Editing a nanobody against a cold shock domain protein

The target was a cold shock domain-containing protein from Gammaproteobacteria.

Target sequence: MSERHLGTVKWFNERKGYGFIAQENGDDVFVHYREIRGEGFKTLTEGQRVEFSLTTRDKGPAAEDVAPAD

Starting nanobody, numbered sequentially rather than by an antibody scheme: QVQLQESGGGLVQAGGSLRLSCTVSGRTPEYSIRGWFRQAAGKGREFVAAMDIPTGGKYHTDSVKGRFTISKDSAKNTMYLQMNSLKPEDTAVYYCAHIGFSFDEDDVSISINWGQGTQVTVSS

Co-folded model of the target and the binder:
């Protein structure tokens, strides 16, 4: 079971389908729209609070299974 | 397989300018994102700017908008970060990065490759 992290969306480009999430302590992490939980046209909004898992590949994590957080 | 080499760092007074260069070598995918991150002492790596390849879309974090500009020279396979109006807060090791994509139906695999980093120090 992957650990869940909390972050805030720095920006997300809906046309290109990617963006970055800021963590309070840790690297800014990359997010691709295919990792956003849900169906249809998946997007994120600047300032949105999210929870996610991290993958460690090639010296840098990317966000996986990104979902809204309250 | 992707290799990145940064250059252009150094010591500069506040208000000054530097241009960082990143040369990309090795086998690269047709679609990728190339960018700049920075790491100040005791902190994580902060996203600074990125460029979408091959379309050329550009993104800059808010703290550098209007001061830093990402660009490329496709003939030399080189990416640049023009840094103007530098502030002491910009002091960090700057890394160029290559974010490659691999797709399998509804999955995406992300690979991130980093350069060795170049020190930028802005004195007051």

All structures and effects on binding described here were computed, not measured.

1. Changing serine 111 to tyrosine, in CDR3, was predicted to impair binding. The serine had no lasting contact with the target, and with tyrosine the complex could not be modelled reliably. A bulky ring may have been hard to accommodate here. The starting design remained the parent.

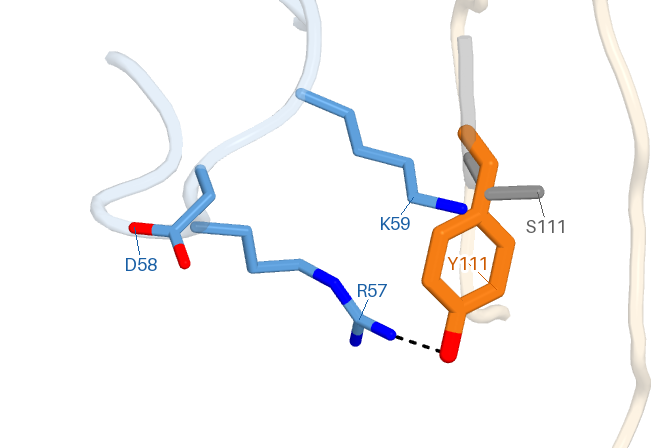
Serine 111 to tyrosine near target Arg57, Asp58 and Lys59, with the old side chain in gray, the new one in orange and target residues in blue. In every panel, a dashed line is a polar contact in that particular model; only those that persist from model to model count as bonds in the text.

2. The CDR1 edit isoleucine 33 to leucine was predicted to improve binding. Isoleucine had rested against target Tyr18 and Phe30, while leucine kept only Tyr18. However, binder Phe101 now reached Tyr18 too, and binder Asp52 traded its packing against that ring for a hydrogen bond. Moving the side chain's branch point may have let these neighbours settle better around the tyrosine. This variant became the parent.

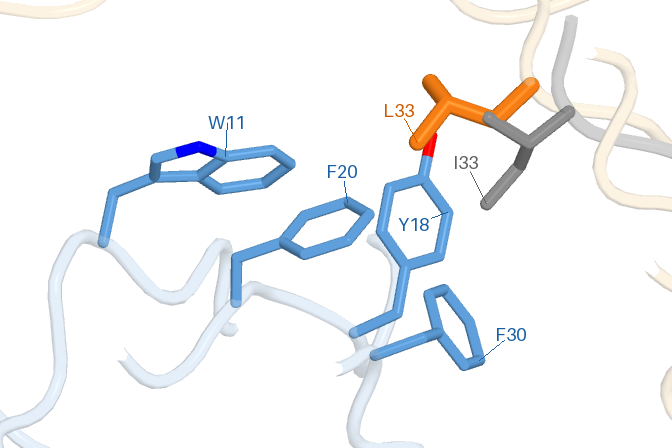
Isoleucine 33 to leucine, with target Trp11, Tyr18, Phe20 and Phe30.

3. Aspartate 52 to tyrosine, in CDR2, was predicted to impair binding severely. The aspartate had formed a salt bridge with target Lys16 and a hydrogen bond with target Tyr18. The variant gave no dependable binding arrangement, plausibly because a large neutral ring could neither pair with the lysine's charge nor fit the same space. The edit was dropped.

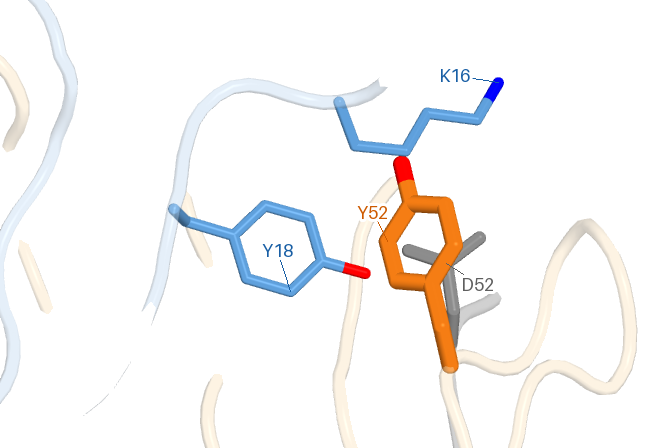
Aspartate 52 to tyrosine beside target Lys16 and Tyr18.

4. With tyrosine 59 changed to phenylalanine, also in CDR2, the variant was predicted to bind less well. The ring still lay against target Trp11, Asn13 and Tyr18, but removing the hydroxyl removed the hydrogen bond to Asn13. That loss was the likely cost, and a new contact between binder Ile110 and target Ala62 did not offset it. The parent kept its tyrosine.

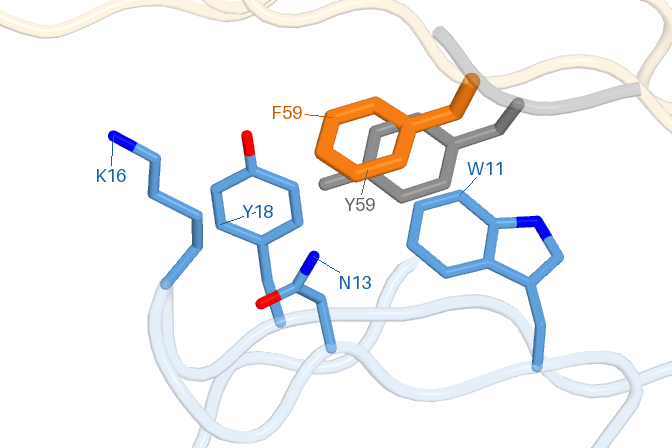
Tyrosine 59 to phenylalanine among target Trp11, Asn13, Lys16 and Tyr18.

5. Combining leucine 33 to phenylalanine in CDR1 with isoleucine 110 to leucine and isoleucine 112 to asparagine in CDR3 was predicted to impair binding greatly. In the parent, Leu33 met target Tyr18, Ile110 lay against target Phe30 with a backbone hydrogen bond to Asp58, and Ile112 grazed target Lys59, Gly60 and Pro61. The variant could not be placed with any certainty. Disrupted nonpolar packing was a plausible cause, but no single edit could be blamed, and none was kept.

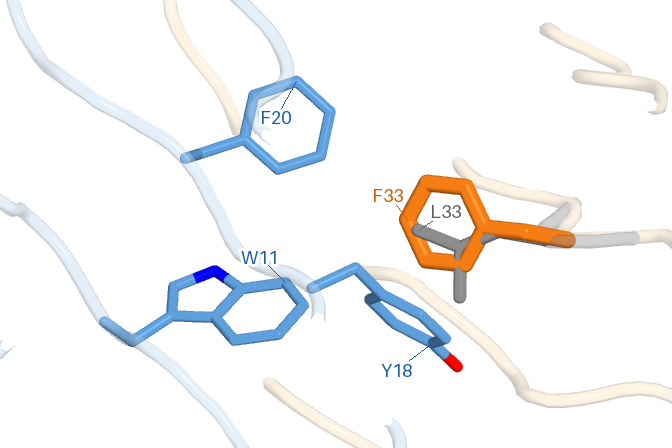
Leucine 33 to phenylalanine, overlaid on the parent's pose, with target Trp11, Tyr18 and Phe20.

6. Phenylalanine 101 to tyrosine, aspartate 107 to glycine and serine 109 to aspartate, all in CDR3, together left predicted binding about the same. Phe101 had spanned target Tyr18, Phe30 and His32, whereas tyrosine retained only Tyr18. Gly107 preserved the backbone hydrogen bond to target Arg34, and Asp109 replaced a faint contact with target Asp58 with a salt bridge to target Arg57. Gains and losses may have cancelled, and the parent stayed.

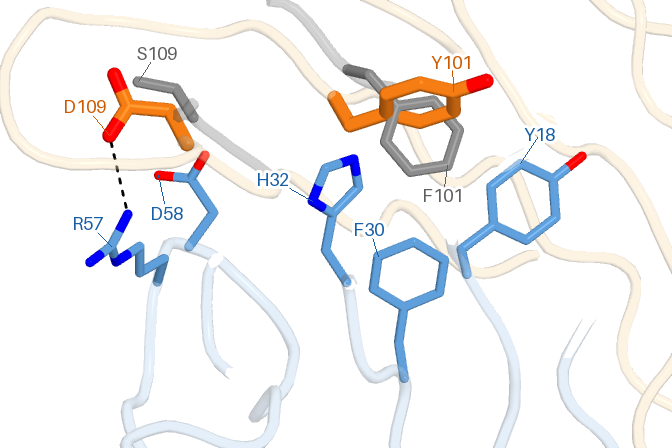
Phenylalanine 101 to tyrosine and serine 109 to aspartate, with target Tyr18, Phe30, His32, Arg57 and Asp58.

7. Serine 111 to glycine made no appreciable difference to predicted binding. Glycine just brushed target Lys59. Elsewhere, binder Phe47 (through its backbone) and Thr61 gained hydrogen bonds to target Lys10, while binder Asp52 stopped packing against target Lys16. The serine side chain seemed dispensable, but there was no gain to carry forward.

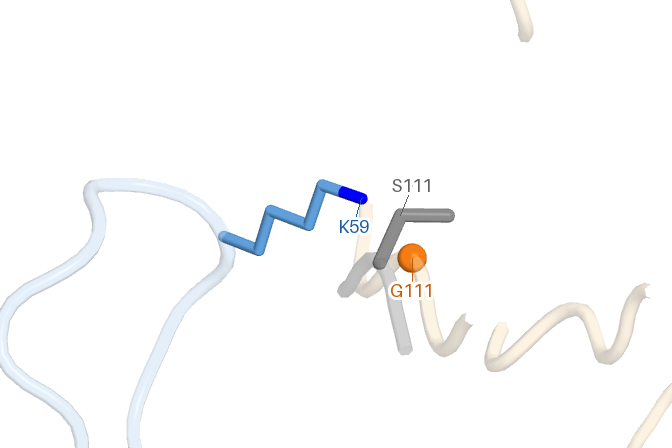
Serine 111 to glycine next to target Lys59.

8. A variant with phenylalanine 103 to tyrosine, serine 109 to arginine and isoleucine 112 to lysine, all in CDR3, was predicted to impair binding sharply and was discarded. The original residues had made only light contacts: Phe103 with target His32, Ser109 with target Asp58, and Ile112 with target Lys59 through Pro61. No trustworthy model of the complex emerged. Adding positive charge near target Lys59 may have hurt, although this variant could not separate the edits.

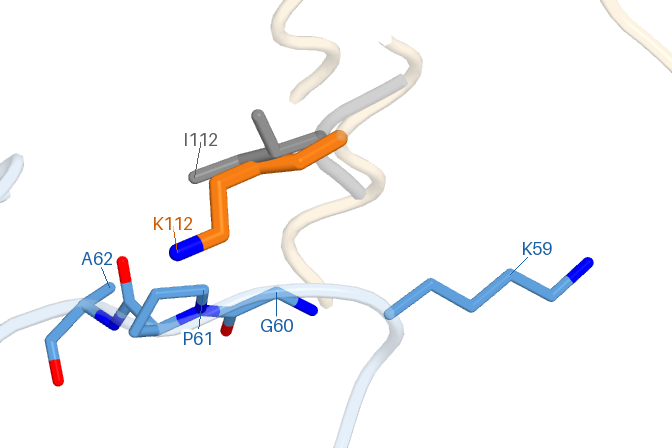
Isoleucine 112 to lysine, overlaid on the parent's pose, with target Lys59, Gly60, Pro61 and Ala62.

9. On its own, serine 109 to arginine left predicted binding essentially unchanged. Serine had skimmed target Asp58, but arginine formed no salt bridge with it, nor any other stable target contact. Binder Asp107 also came close to the like-charged target Glu35. The arginine alone therefore did not account for the previous variant's loss. It was not adopted.

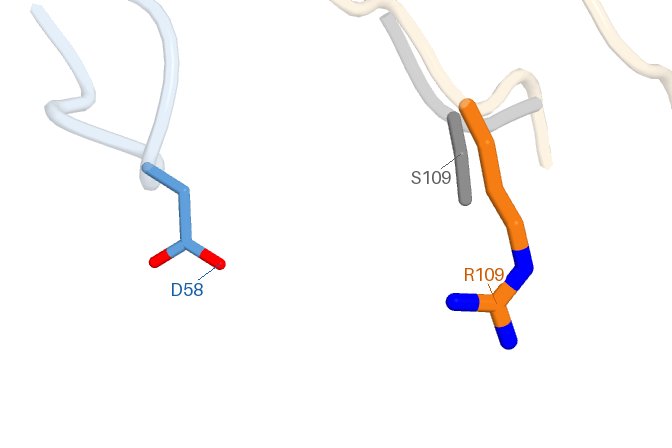
Serine 109 to arginine near target Asp58.

10. Serine 111 to isoleucine was predicted to impair binding, so the parent stood. Isoleucine made only a glancing contact with target Lys59. Binder Phe103 gained packing against target His32, while binder Asp52 and Thr55 lost theirs against target Lys16. These shifts did not clearly explain the result, but together with the tyrosine variant it suggested that bulky, largely nonpolar side chains suited this position poorly.

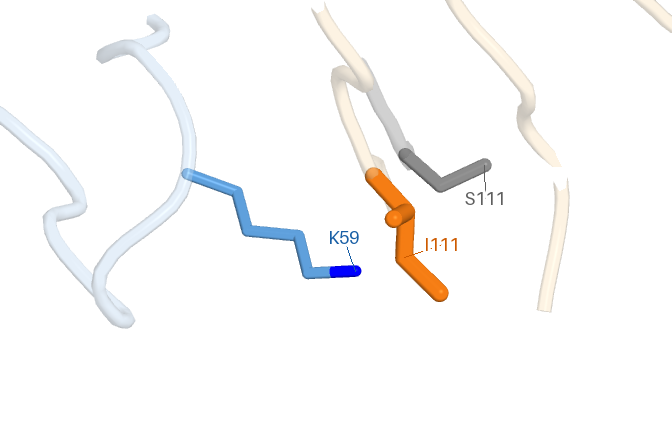
Serine 111 to isoleucine beside target Lys59.

11. Predicted binding held roughly level when serine 109 was changed to lysine. Like serine, lysine only grazed target Asp58. Binder Phe103 settled against target His32, and binder Asp107 again approached target Glu35. As with arginine, having an opposite charge nearby did not produce a salt bridge, and the edit was set aside.

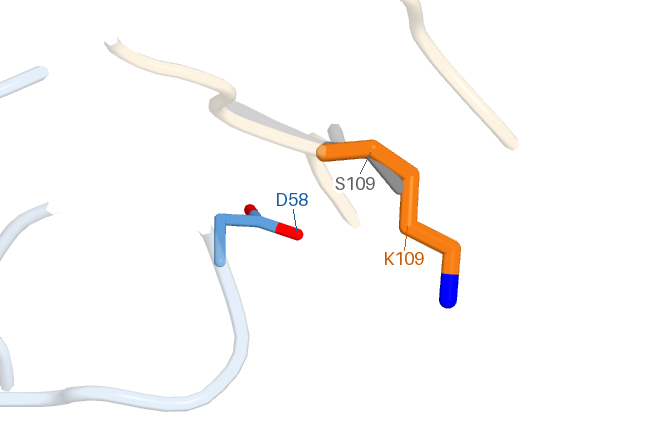
Serine 109 to lysine near target Asp58.

12. Valine 108 to isoleucine, in CDR3, was predicted to have little effect on binding. Valine had leaned on target His32 and Arg34, while isoleucine held only His32. The extra carbon apparently found nothing useful to fill, and the parent kept valine.

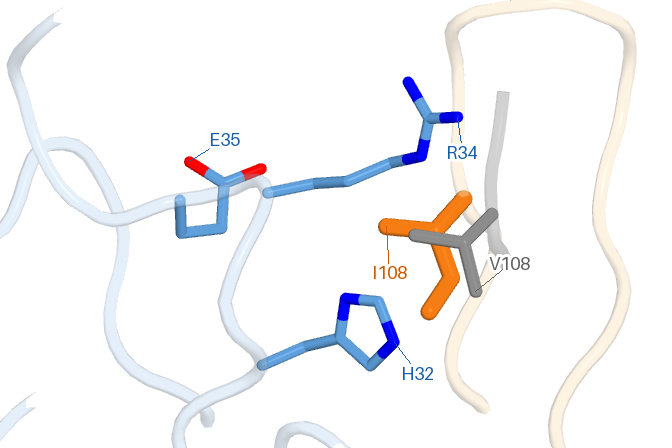
Valine 108 to isoleucine, with target His32, Arg34 and Glu35.

13. Phenylalanine 101 to tryptophan was predicted to improve binding greatly. Tryptophan met the same target residues, Tyr18, Phe30 and His32, and its larger ring system probably covered that aromatic patch more fully. Binder Tyr59 also gained a hydrogen bond to target Tyr18, and binder Phe103 and Ile110 made contact with target His32 and Ala62, respectively. Binder Asp52 and Thr55 lost their packing against target Lys16, which evidently did not prevent the gain. This variant became the parent.

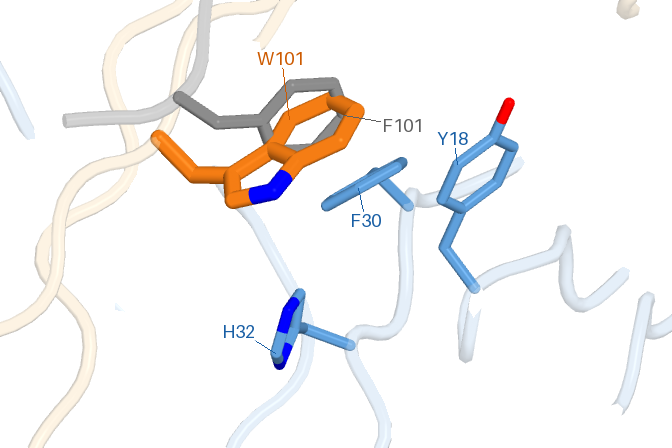
Phenylalanine 101 to tryptophan against target Tyr18, Phe30 and His32.

14. Glycine 57 to glutamate in CDR2, together with aspartate 106 to serine and isoleucine 112 to phenylalanine in CDR3, was predicted to improve binding. Where glycine had made no lasting contact, glutamate formed a hydrogen bond to target Asn13 and a salt bridge to target Arg15. Phe112 extended the isoleucine's contact with target Gly60 to include Pro61, and Ser106, like the aspartate, only skimmed target Arg34. Binder Thr61 gained a hydrogen bond to target Lys10, while binder Leu33 lost a contact with target Phe20. The charge pair and the ring against proline were both plausible contributors, but neither was isolated. All three edits passed into the new parent.

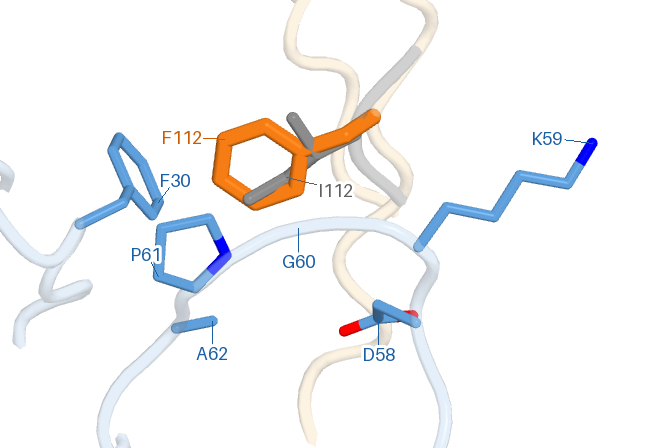
Isoleucine 112 to phenylalanine, with target Phe30 and the stretch from Asp58 to Ala62.

15. Serine 111 to aspartate was predicted neither to improve nor to impair binding noticeably, and it was not kept. Serine had stayed clear of the target, and aspartate lightly touched target Asp58 and Lys59 without forming a salt bridge. The position seemed to tolerate a compact polar residue without profiting from it.

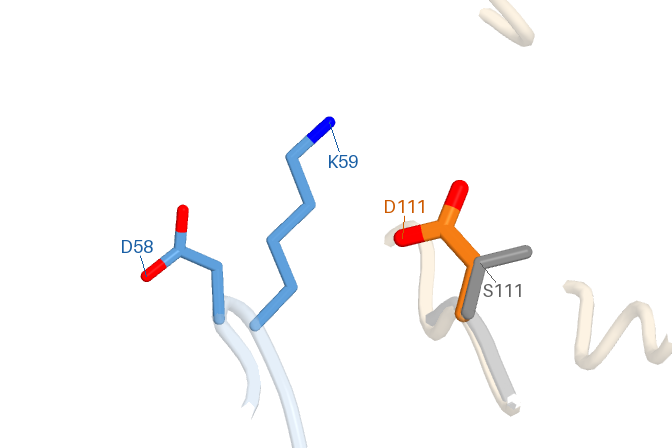
Serine 111 to aspartate near target Asp58 and Lys59.

16. Changing serine 106 to arginine left predicted binding much as it was. The serine's faint contact with target Arg34 disappeared, and arginine found no steady partner. This position probably contributed little to the interface, and the parent was retained.

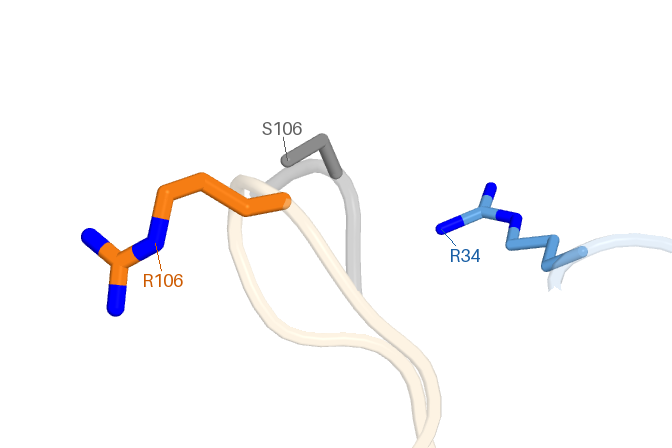
Serine 106 to arginine near target Arg34.

The best design overall was variant 14, which was predicted to bind far better than the start and had a confidently modelled interface. It carried isoleucine 33 to leucine, glycine 57 to glutamate, phenylalanine 101 to tryptophan, aspartate 106 to serine and isoleucine 112 to phenylalanine.

Final sequence: QVQLQESGGGLVQAGGSLRLSCTVSGRTPEYSLRGWFRQAAGKGREFVAAMDIPTGEKYHTDSVKGRFTISKDSAKNTMYLQMNSLKPEDTAVYYCAHIGWSFDESDVSISFNWGQGTQVTVSS

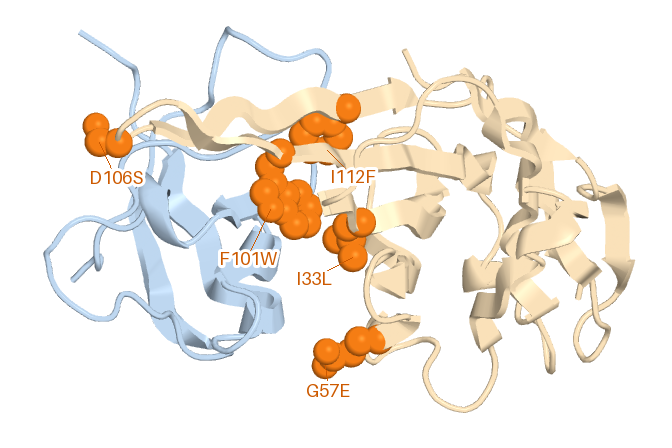
The whole final complex, with the target in pale blue, the binder in pale orange and side chains that differ from the start as orange spheres.

For this target, the predictions favored covering the exposed aromatic face formed by Trp11, Tyr18, Phe20, Phe30 and His32 with well-fitted nonpolar side chains. The clearest gains came from tryptophan at binder position 101 and leucine at 33. Binder Phe37, Phe47, Ile99, Phe103, Val108 and Ile110 supplied the surrounding packing.

Around that face, the predictions favored specific polar partners: binder Asp52 for target Lys16 and Tyr18, and binder Tyr59, with its hydroxyl, for target Asn13 and Tyr18. Binder Arg45 paired with target Asp27 in both the starting and final models, though it was never varied. Binder Glu57 facing target Arg15, and binder Phe112 against target Gly60 and Pro61, were favored only as part of a combined change.

The predictions argued against swapping the binder's Asp52 for a large ring, removing the Tyr59 hydroxyl, or placing bulky nonpolar residues at 111. Variants with asparagine or lysine at binder position 112 also fared badly, though always alongside other edits. Charges added at binder positions 106, 109 or 111 brought no predicted gain on their own.